# Designing a minibinder against a quercetin dioxygenase-like cupin protein from *Rhizobium*

Target, a quercetin dioxygenase-like cupin family protein (possibly one domain of it): MSDTNAENNLGWIDVLGPQIKPVTASTGDQSDYAILLGILGPNVVVPLHSHPDRETFYVLEGAVEGYSAGKWHQLGAGDAFDVAPNKAHAWRNVSARQAKMLIVTTNKMSAFFQEIGKPAGPKEPPTPDEVALFLSTAEAYGYTIAQPSENEAIGIHLS

Starting binder, a 64-residue minibinder: QAYSFMLEIMELYRELLEIKRLLKRQGGGSPPSPEVRERLERFEERFREFRERWKREQEEEEEQ

Every structure here is predicted, and every change in binding is a computed estimate from a model judging those structures, not a measurement.

## Helix 1 and helix 2 over the target's loops

Carrying Met10Tyr + Trp54Arg, the complex with the target is predicted to be less stable than the starting design, which remains the running best. Binder residue 10 lies in helix 1 and residue 54 in helix 2. Neither the start nor this mutant has a reliably placed interface, so the contacts cannot explain the result.

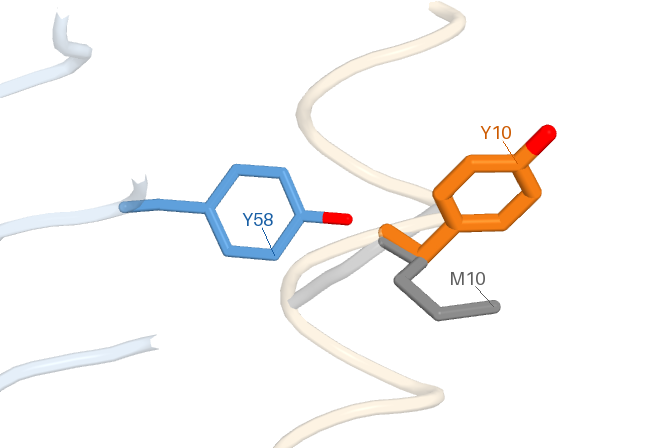
Met10Tyr, with the old binder laid onto the new pose, near target Tyr58; old side chain gray, new one orange, target blue. Only one of the repeated predictions is pictured each time, with dashes for its possible hydrogen bonds; some don't hold up in repeat predictions, and the text doesn't count them.

According to the prediction, the Met6Leu + Trp54Phe variant binds the target better than the running best, and it takes over that role. Leu6, in helix 1, now sits against target Leu16, Pro47 and Phe134, while Phe54, in helix 2, covers target Lys123, Glu124 and Pro125. Both positions previously lacked a dependable placement. Leucine probably suits its greasy surroundings, but the two mutations are not separated.

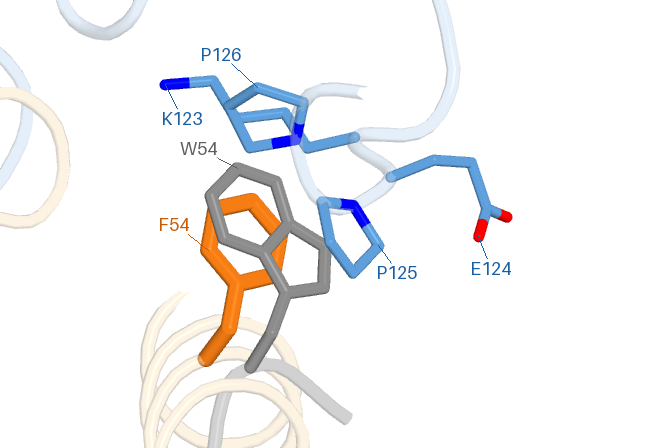
Trp54Phe beside target Lys123, Glu124, Pro125 and Pro126.

When Ile9Val + Phe50Val + Gln58Glu was modeled, the complex with the target was strongly destabilized, and the running best stays. Before the change, binder Ile9 rests on target Pro126 and Val131, Phe50 on Pro126, and Gln58 on Lys123; afterwards none is reliably placed. Phe50Val removes an aromatic ring from a proline surface, a plausible cost, though the trio hides each mutation's share.

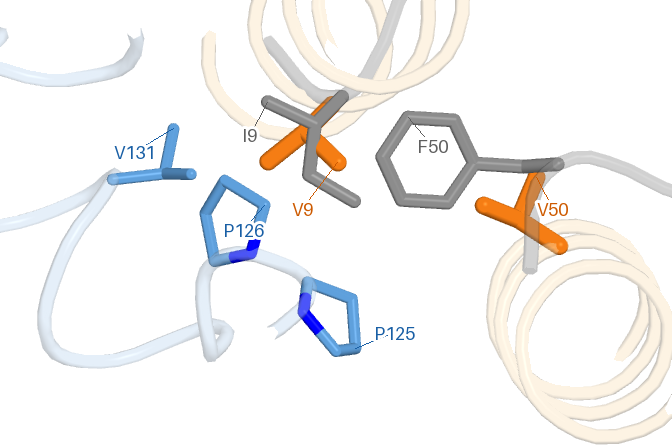
Ile9Val and Phe50Val near target Pro125, Pro126 and Val131.

## Helix 2 near target Pro42 and Ser159

Carrying Glu61Arg, the complex with the target appears about as stable in the model as the running best, which is kept. Glu61, late in helix 2, only grazes target Pro42, Val44 and Lys123; Arg61 settles against Pro42. Elsewhere, binder Leu16 reaches target Pro128 and Arg51 reaches Pro125. Losing a negative charge near Lys123 may offset these gains.

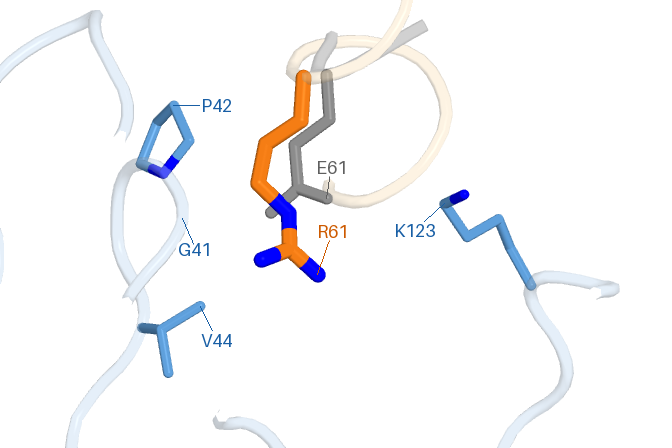
Glu61Arg near target Gly41, Pro42, Val44 and Lys123.

According to the prediction, the Arg53Pro variant binds the target much worse than the running best, which is unchanged. Arg53 makes only a light contact with target Ser159, and the mutant has no dependable pose at all. The lost contact seems too small to account for this; proline inside helix 2 more likely disturbs the helix itself.

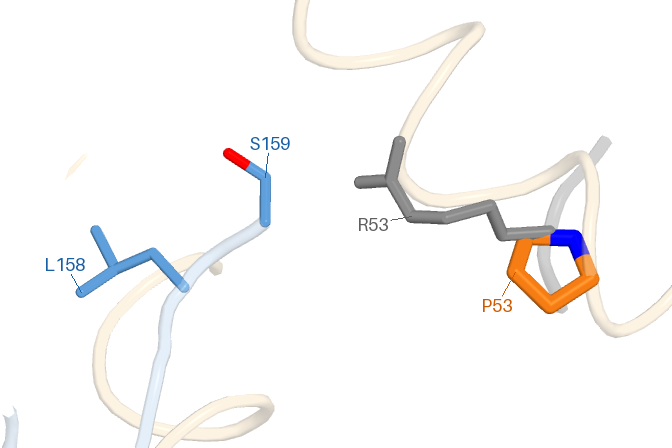
Arg53Pro, with the variant laid onto the earlier design's pose, near target Leu158 and Ser159.

## The N-terminal segment beside target residues 155 to 159

When Ala2Pro + Tyr3Pro + Glu11Val was modeled, the complex with the target was destabilized, so the running best stands. In the binder's N-terminal loop, Ala2 lies against target Arg92 and shares backbone hydrogen bonds with Gly155 and His157, while Tyr3 covers His157, Leu158 and Ser159. Glu11, in helix 1, touches Pro148 and Leu158. The mutant's placement is unreliable. Rigid proline at position 2 could upset the backbone pairing, but the mutations are not isolated.

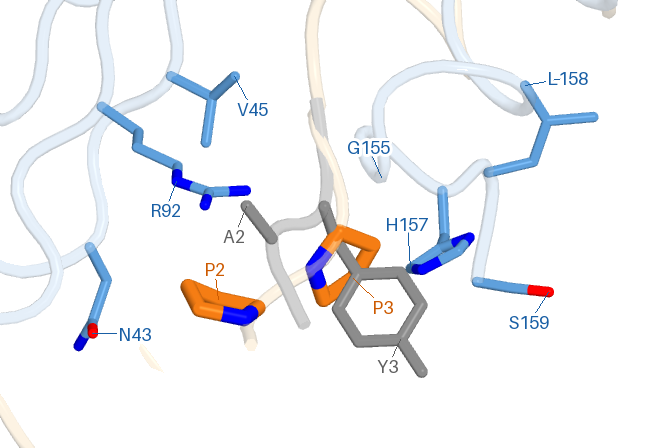
Ala2Pro and Tyr3Pro near target Asn43, Val45, Arg92, Gly155, His157, Leu158 and Ser159.

Carrying Ser4Asn + Leu6Phe + Glu61Ile, the complex with the target appears far less stable in the model than the running best, which is retained. Ser4 had rested on target Val45 and hydrogen-bonded, backbone to backbone, with His157. Leu6 had filled the space by Leu16, Pro47 and Phe134, and Glu61 had brushed Pro42, Val44 and Lys123. All three placements are lost. The larger Phe6 may fit poorly where leucine sat, though the blame cannot be assigned.

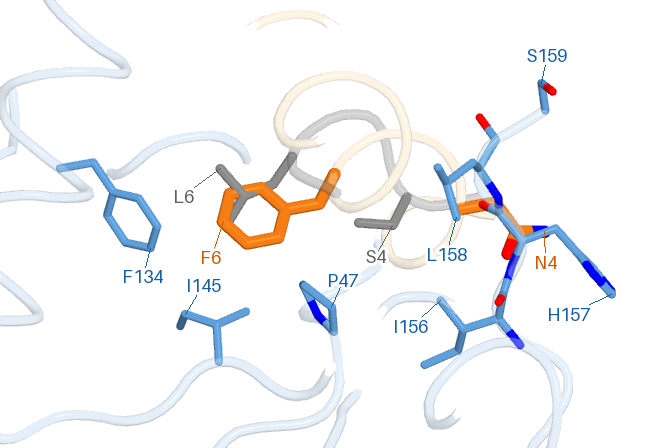
Ser4Asn and Leu6Phe, with the variant laid onto the earlier design's pose, near target Pro47, Phe134, Ile145, Ile156, His157, Leu158 and Ser159.

## Helix 1 at target Pro126, helix 2 at target Asn43

According to the prediction, the Ile9Ala variant binds the target far better than the running best and replaces it. Ala9 keeps the contact with target Pro126 but gives up Val131. Binder Met10 now covers Val131, and Phe50 reaches Pro125. The smaller side chain may let its larger neighbors settle closer; as the only mutation, it can be credited with the predicted gain.

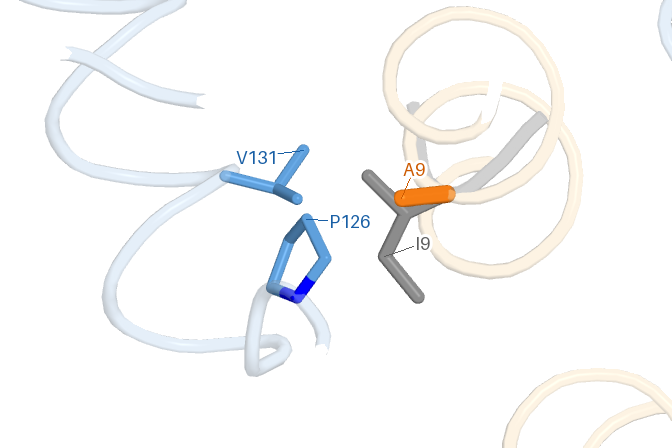
Ile9Ala near target Pro126 and Val131.

When Glu57Gln + Glu61Asn was modeled, the complex with the target was stabilized, giving a new running best. Glu57, in helix 2, had no lasting target contact; Gln57 rests on target Asn43. Glu61 had sat against Pro42. Asn61 stays there and adds side-chain hydrogen bonds to Pro42's backbone and to Asn43. Binder Gln64 also reaches target Ala96. Neutral amides seem suited to this polar patch, though the pair is untested singly.

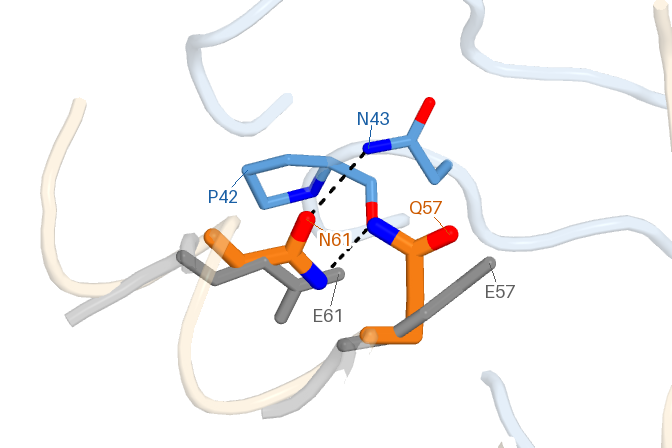
Glu57Gln and Glu61Asn near target Pro42 and Asn43.

## From the N-terminal loop to target Glu124

Carrying Tyr3Pro + Phe43Tyr + Lys55Tyr, the complex with the target appears more stable in the model than the running best and succeeds it. Pro3 keeps contact with target Ser159 but leaves His157, while binder Phe5 now touches Ser159. In helix 2, Tyr43 grazes Pro128, where Phe43 made no steady contact. Tyr55, replacing an unengaged lysine, lies on Glu124 and Pro125 and hydrogen-bonds to Glu124. Its mix of ring and hydroxyl plausibly helps, but the mutations arrive together.

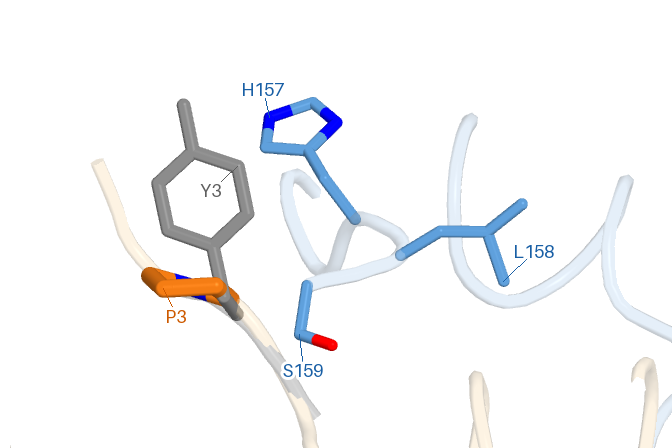
Tyr3Pro near target His157, Leu158 and Ser159.

## The middle of helix 1 and the target's Pro125 side

According to the prediction, the Glu8Gln + Ala9Ser + Tyr13Pro variant binds the target far worse than the running best, which is kept. In helix 1, Glu8 hydrogen-bonds to the backbone of target Ser159 and rests on that residue, Ala9 meets Pro126, and Tyr13 spreads over Pro128, Val131, Ala132 and Leu135. The mutant places none of them reliably. Proline at position 13 probably disrupts the helix, though the other two mutations may contribute.

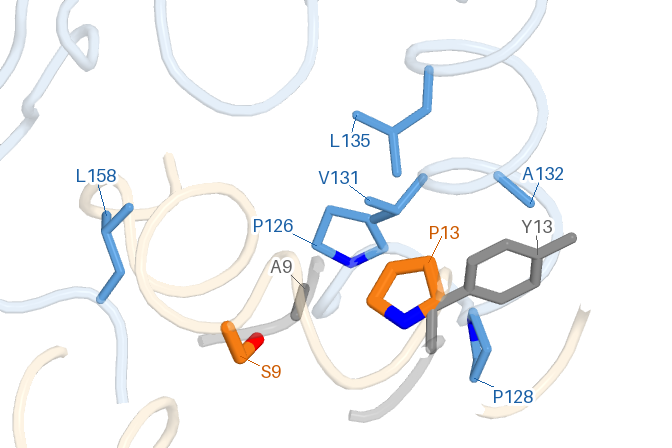
Ala9Ser and Tyr13Pro near target Pro126, Pro128, Val131, Ala132, Leu135 and Leu158.

When Met10Tyr + Phe54Val + Tyr55Glu was modeled, the complex with the target was strongly destabilized, leaving the running best in place. Met10 had sat among target Val131, Phe134 and Ile145; Phe54 had covered Lys123, Glu124 and Pro125; Tyr55 had engaged Glu124 and Pro125. Those contacts are no longer dependable. Glu55 would bring a negative charge toward target Glu124, a likely penalty, but its share is unknown.

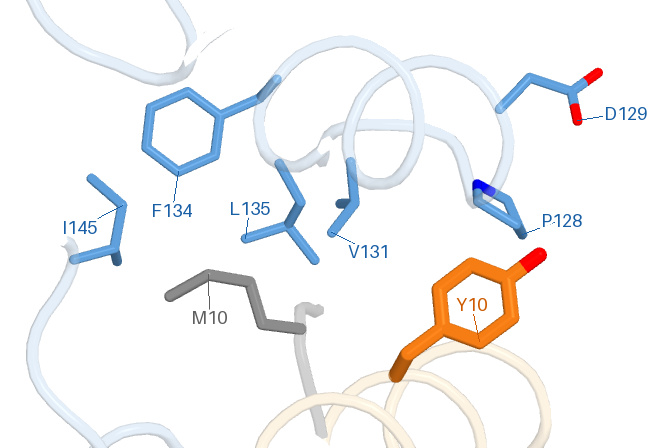
Met10Tyr near target Pro128, Asp129, Val131, Phe134, Leu135 and Ile145.

Carrying Ala9Leu + Tyr43Trp + Tyr55His, the complex with the target appears far less stable in the model than the running best, which holds. Leu9 gains target Thr127 and Val131 beside Pro126, and Trp43 rests firmly on Pro128. His55 keeps Pro125 but loses Glu124 and its hydrogen bond. Packing by binder Phe5 and Glu8 on Ser159, and by Phe50 on Pro126, also disappears. The bulk of Leu9 may displace these neighbors, although the three mutations cannot be disentangled.

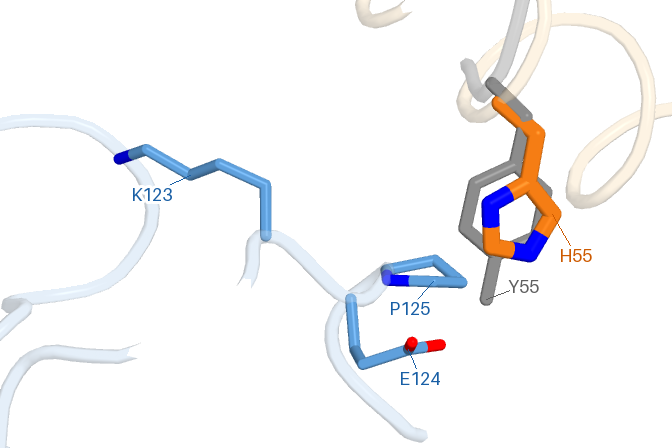
Tyr55His near target Lys123, Glu124 and Pro125.

## The binder's N-terminal end against target Asn151 to Ser159

According to the prediction, the Ser4Gln + Leu7Glu variant binds the target far worse than the running best, so nothing carries forward. Gln4 stays on target Val45 and spreads over Ile156, His157 and Leu158, but the backbone hydrogen bond with His157 is gone. Leu7, in helix 1, had rested on Asn151, Ile156 and Leu158; Glu7 touches Pro148 and Leu158 and hydrogen-bonds to Asn151. Binder Glu8 gains a hydrogen bond to Ser159, yet packing there by Pro3, Phe5 and Glu8 is lost. A charge in place of Leu7 probably suits the greasy surface poorly, but the pair is not separated.

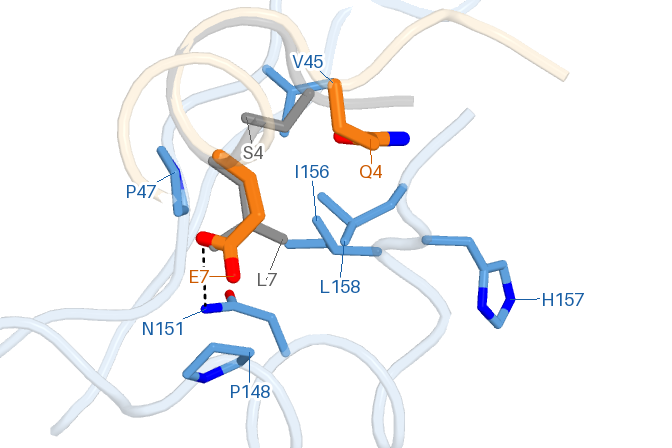
Ser4Gln and Leu7Glu near target Val45, Pro47, Pro148, Asn151, Ile156, His157 and Leu158.

## Helix 2 away from the target, and the helix 1 core

When Glu59Ala was modeled, the complex with the target was essentially unaffected, and the running best stays. Residue 59, in helix 2, has no steady target contact as glutamate or as alanine, which fits the flat result.

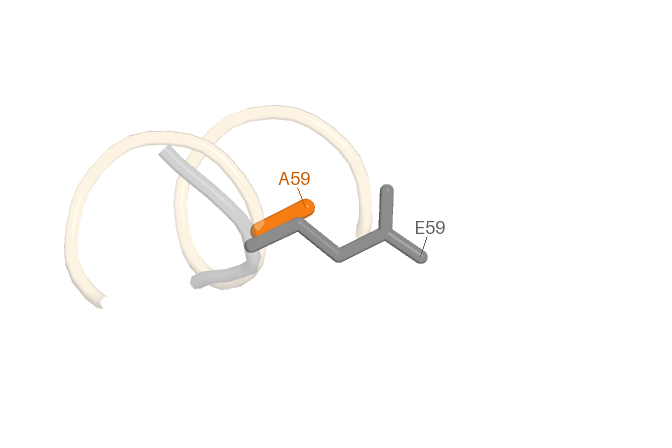
Glu59Ala, with no target residue close enough to be drawn.

Carrying Leu6Asp + Tyr13Phe + Arg53Gln, the complex with the target appears far less stable in the model than the running best, which is retained. Leu6 had sat against target Leu16, Pro47 and Phe134, Tyr13 against Pro128, Val131, Ala132 and Leu135, and Arg53 against Ser159. None has a dependable placement afterwards. Asp6 puts a charge where a greasy side chain was, the likeliest problem, though the trio does not prove it.

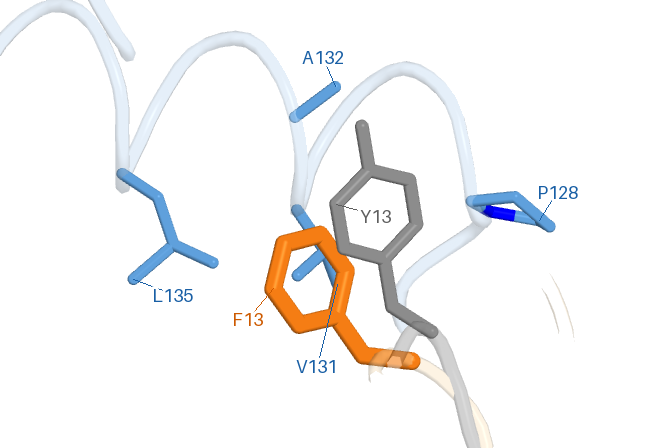
Tyr13Phe, with the variant laid onto the earlier design's pose, near target Pro128, Val131, Ala132 and Leu135.

## Both helices beside the target's Pro128 to Leu135 helix

According to the prediction, the Met10Ile variant binds the target about as well as the running best, which is not replaced. Ile10 keeps target Val131 and Phe134, exchanging Ile145 for Leu135. One greasy side chain stands in for another, which may explain the small effect.

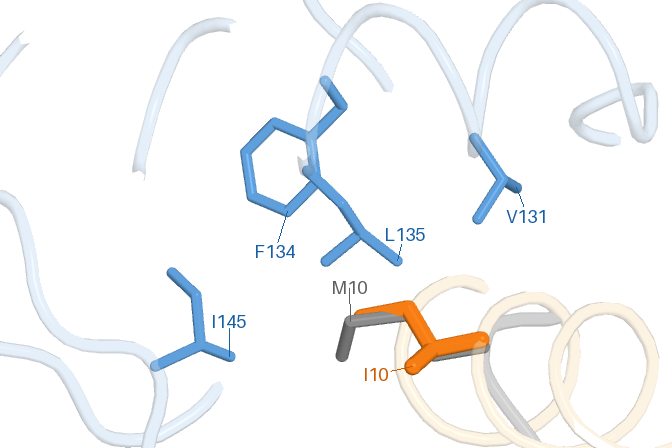
Met10Ile near target Val131, Phe134, Leu135 and Ile145.

When Phe47Tyr was modeled, the complex with the target was scarcely affected, and the running best is unchanged. In helix 2, either aromatic ring rests on target Pro128; the added hydroxyl brings no new contact.

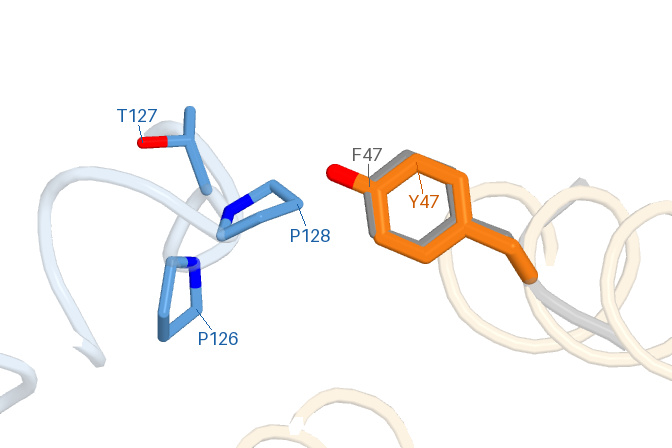
Phe47Tyr near target Pro126, Thr127 and Pro128.

## The overall best and what this target wants

The overall best is the mutant that introduced Tyr3Pro + Phe43Tyr + Lys55Tyr, built on the earlier accepted mutations. It is predicted to bind far better than the starting design.

Best design: QAPSFLLEAMELYRELLEIKRLLKRQGGGSPPSPEVRERLERYEERFREFRERFYRQQEENEEQ

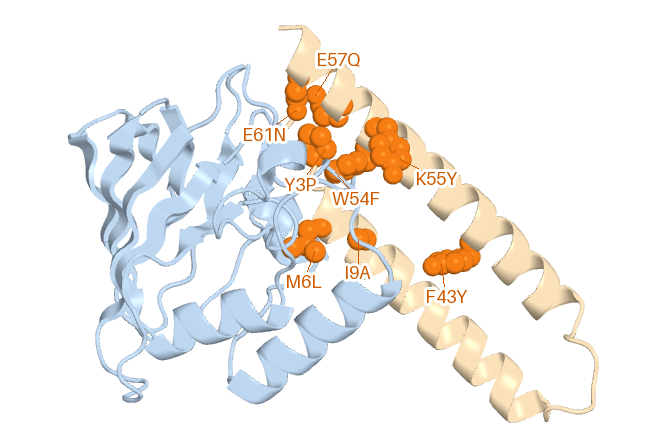
The whole final complex, target pale blue and binder pale orange, with side chains that differ from the start as orange spheres.

The predictions favor a greasy helix 1 face: leucine at binder positions 6 and 7, and methionine or isoleucine at 10, against the target's Leu16, Pro47, Phe134 and Ile156 region. Position 9 favors small alanine over isoleucine, the clearest single-mutation lesson. Larger Leu9 and polar Ser9 appear only in failing groups, so their own effects remain uncertain.

On helix 2, aromatic residues at 47, 50, 54 and 55 suit the target's proline-rich surface, with Tyr55 also engaging Glu124. Near target Pro42 and Asn43, the amides Gln57 and Asn61 look favorable as a pair. At the N-terminus, the backbone pairing of Ala2 and Ser4 with His157 seems worth preserving; Pro3 is compatible with the best design, while Ala2Pro is suspect.

Proline within helix 2 at position 53 is predicted to be very harmful by itself, and Tyr13Pro in helix 1 falls in a failing group. Charges at positions 6 and 7, or a negative one facing target Glu124, are also best avoided, though those warnings come from combined mutations. Position 59 appears free to vary, at least to alanine.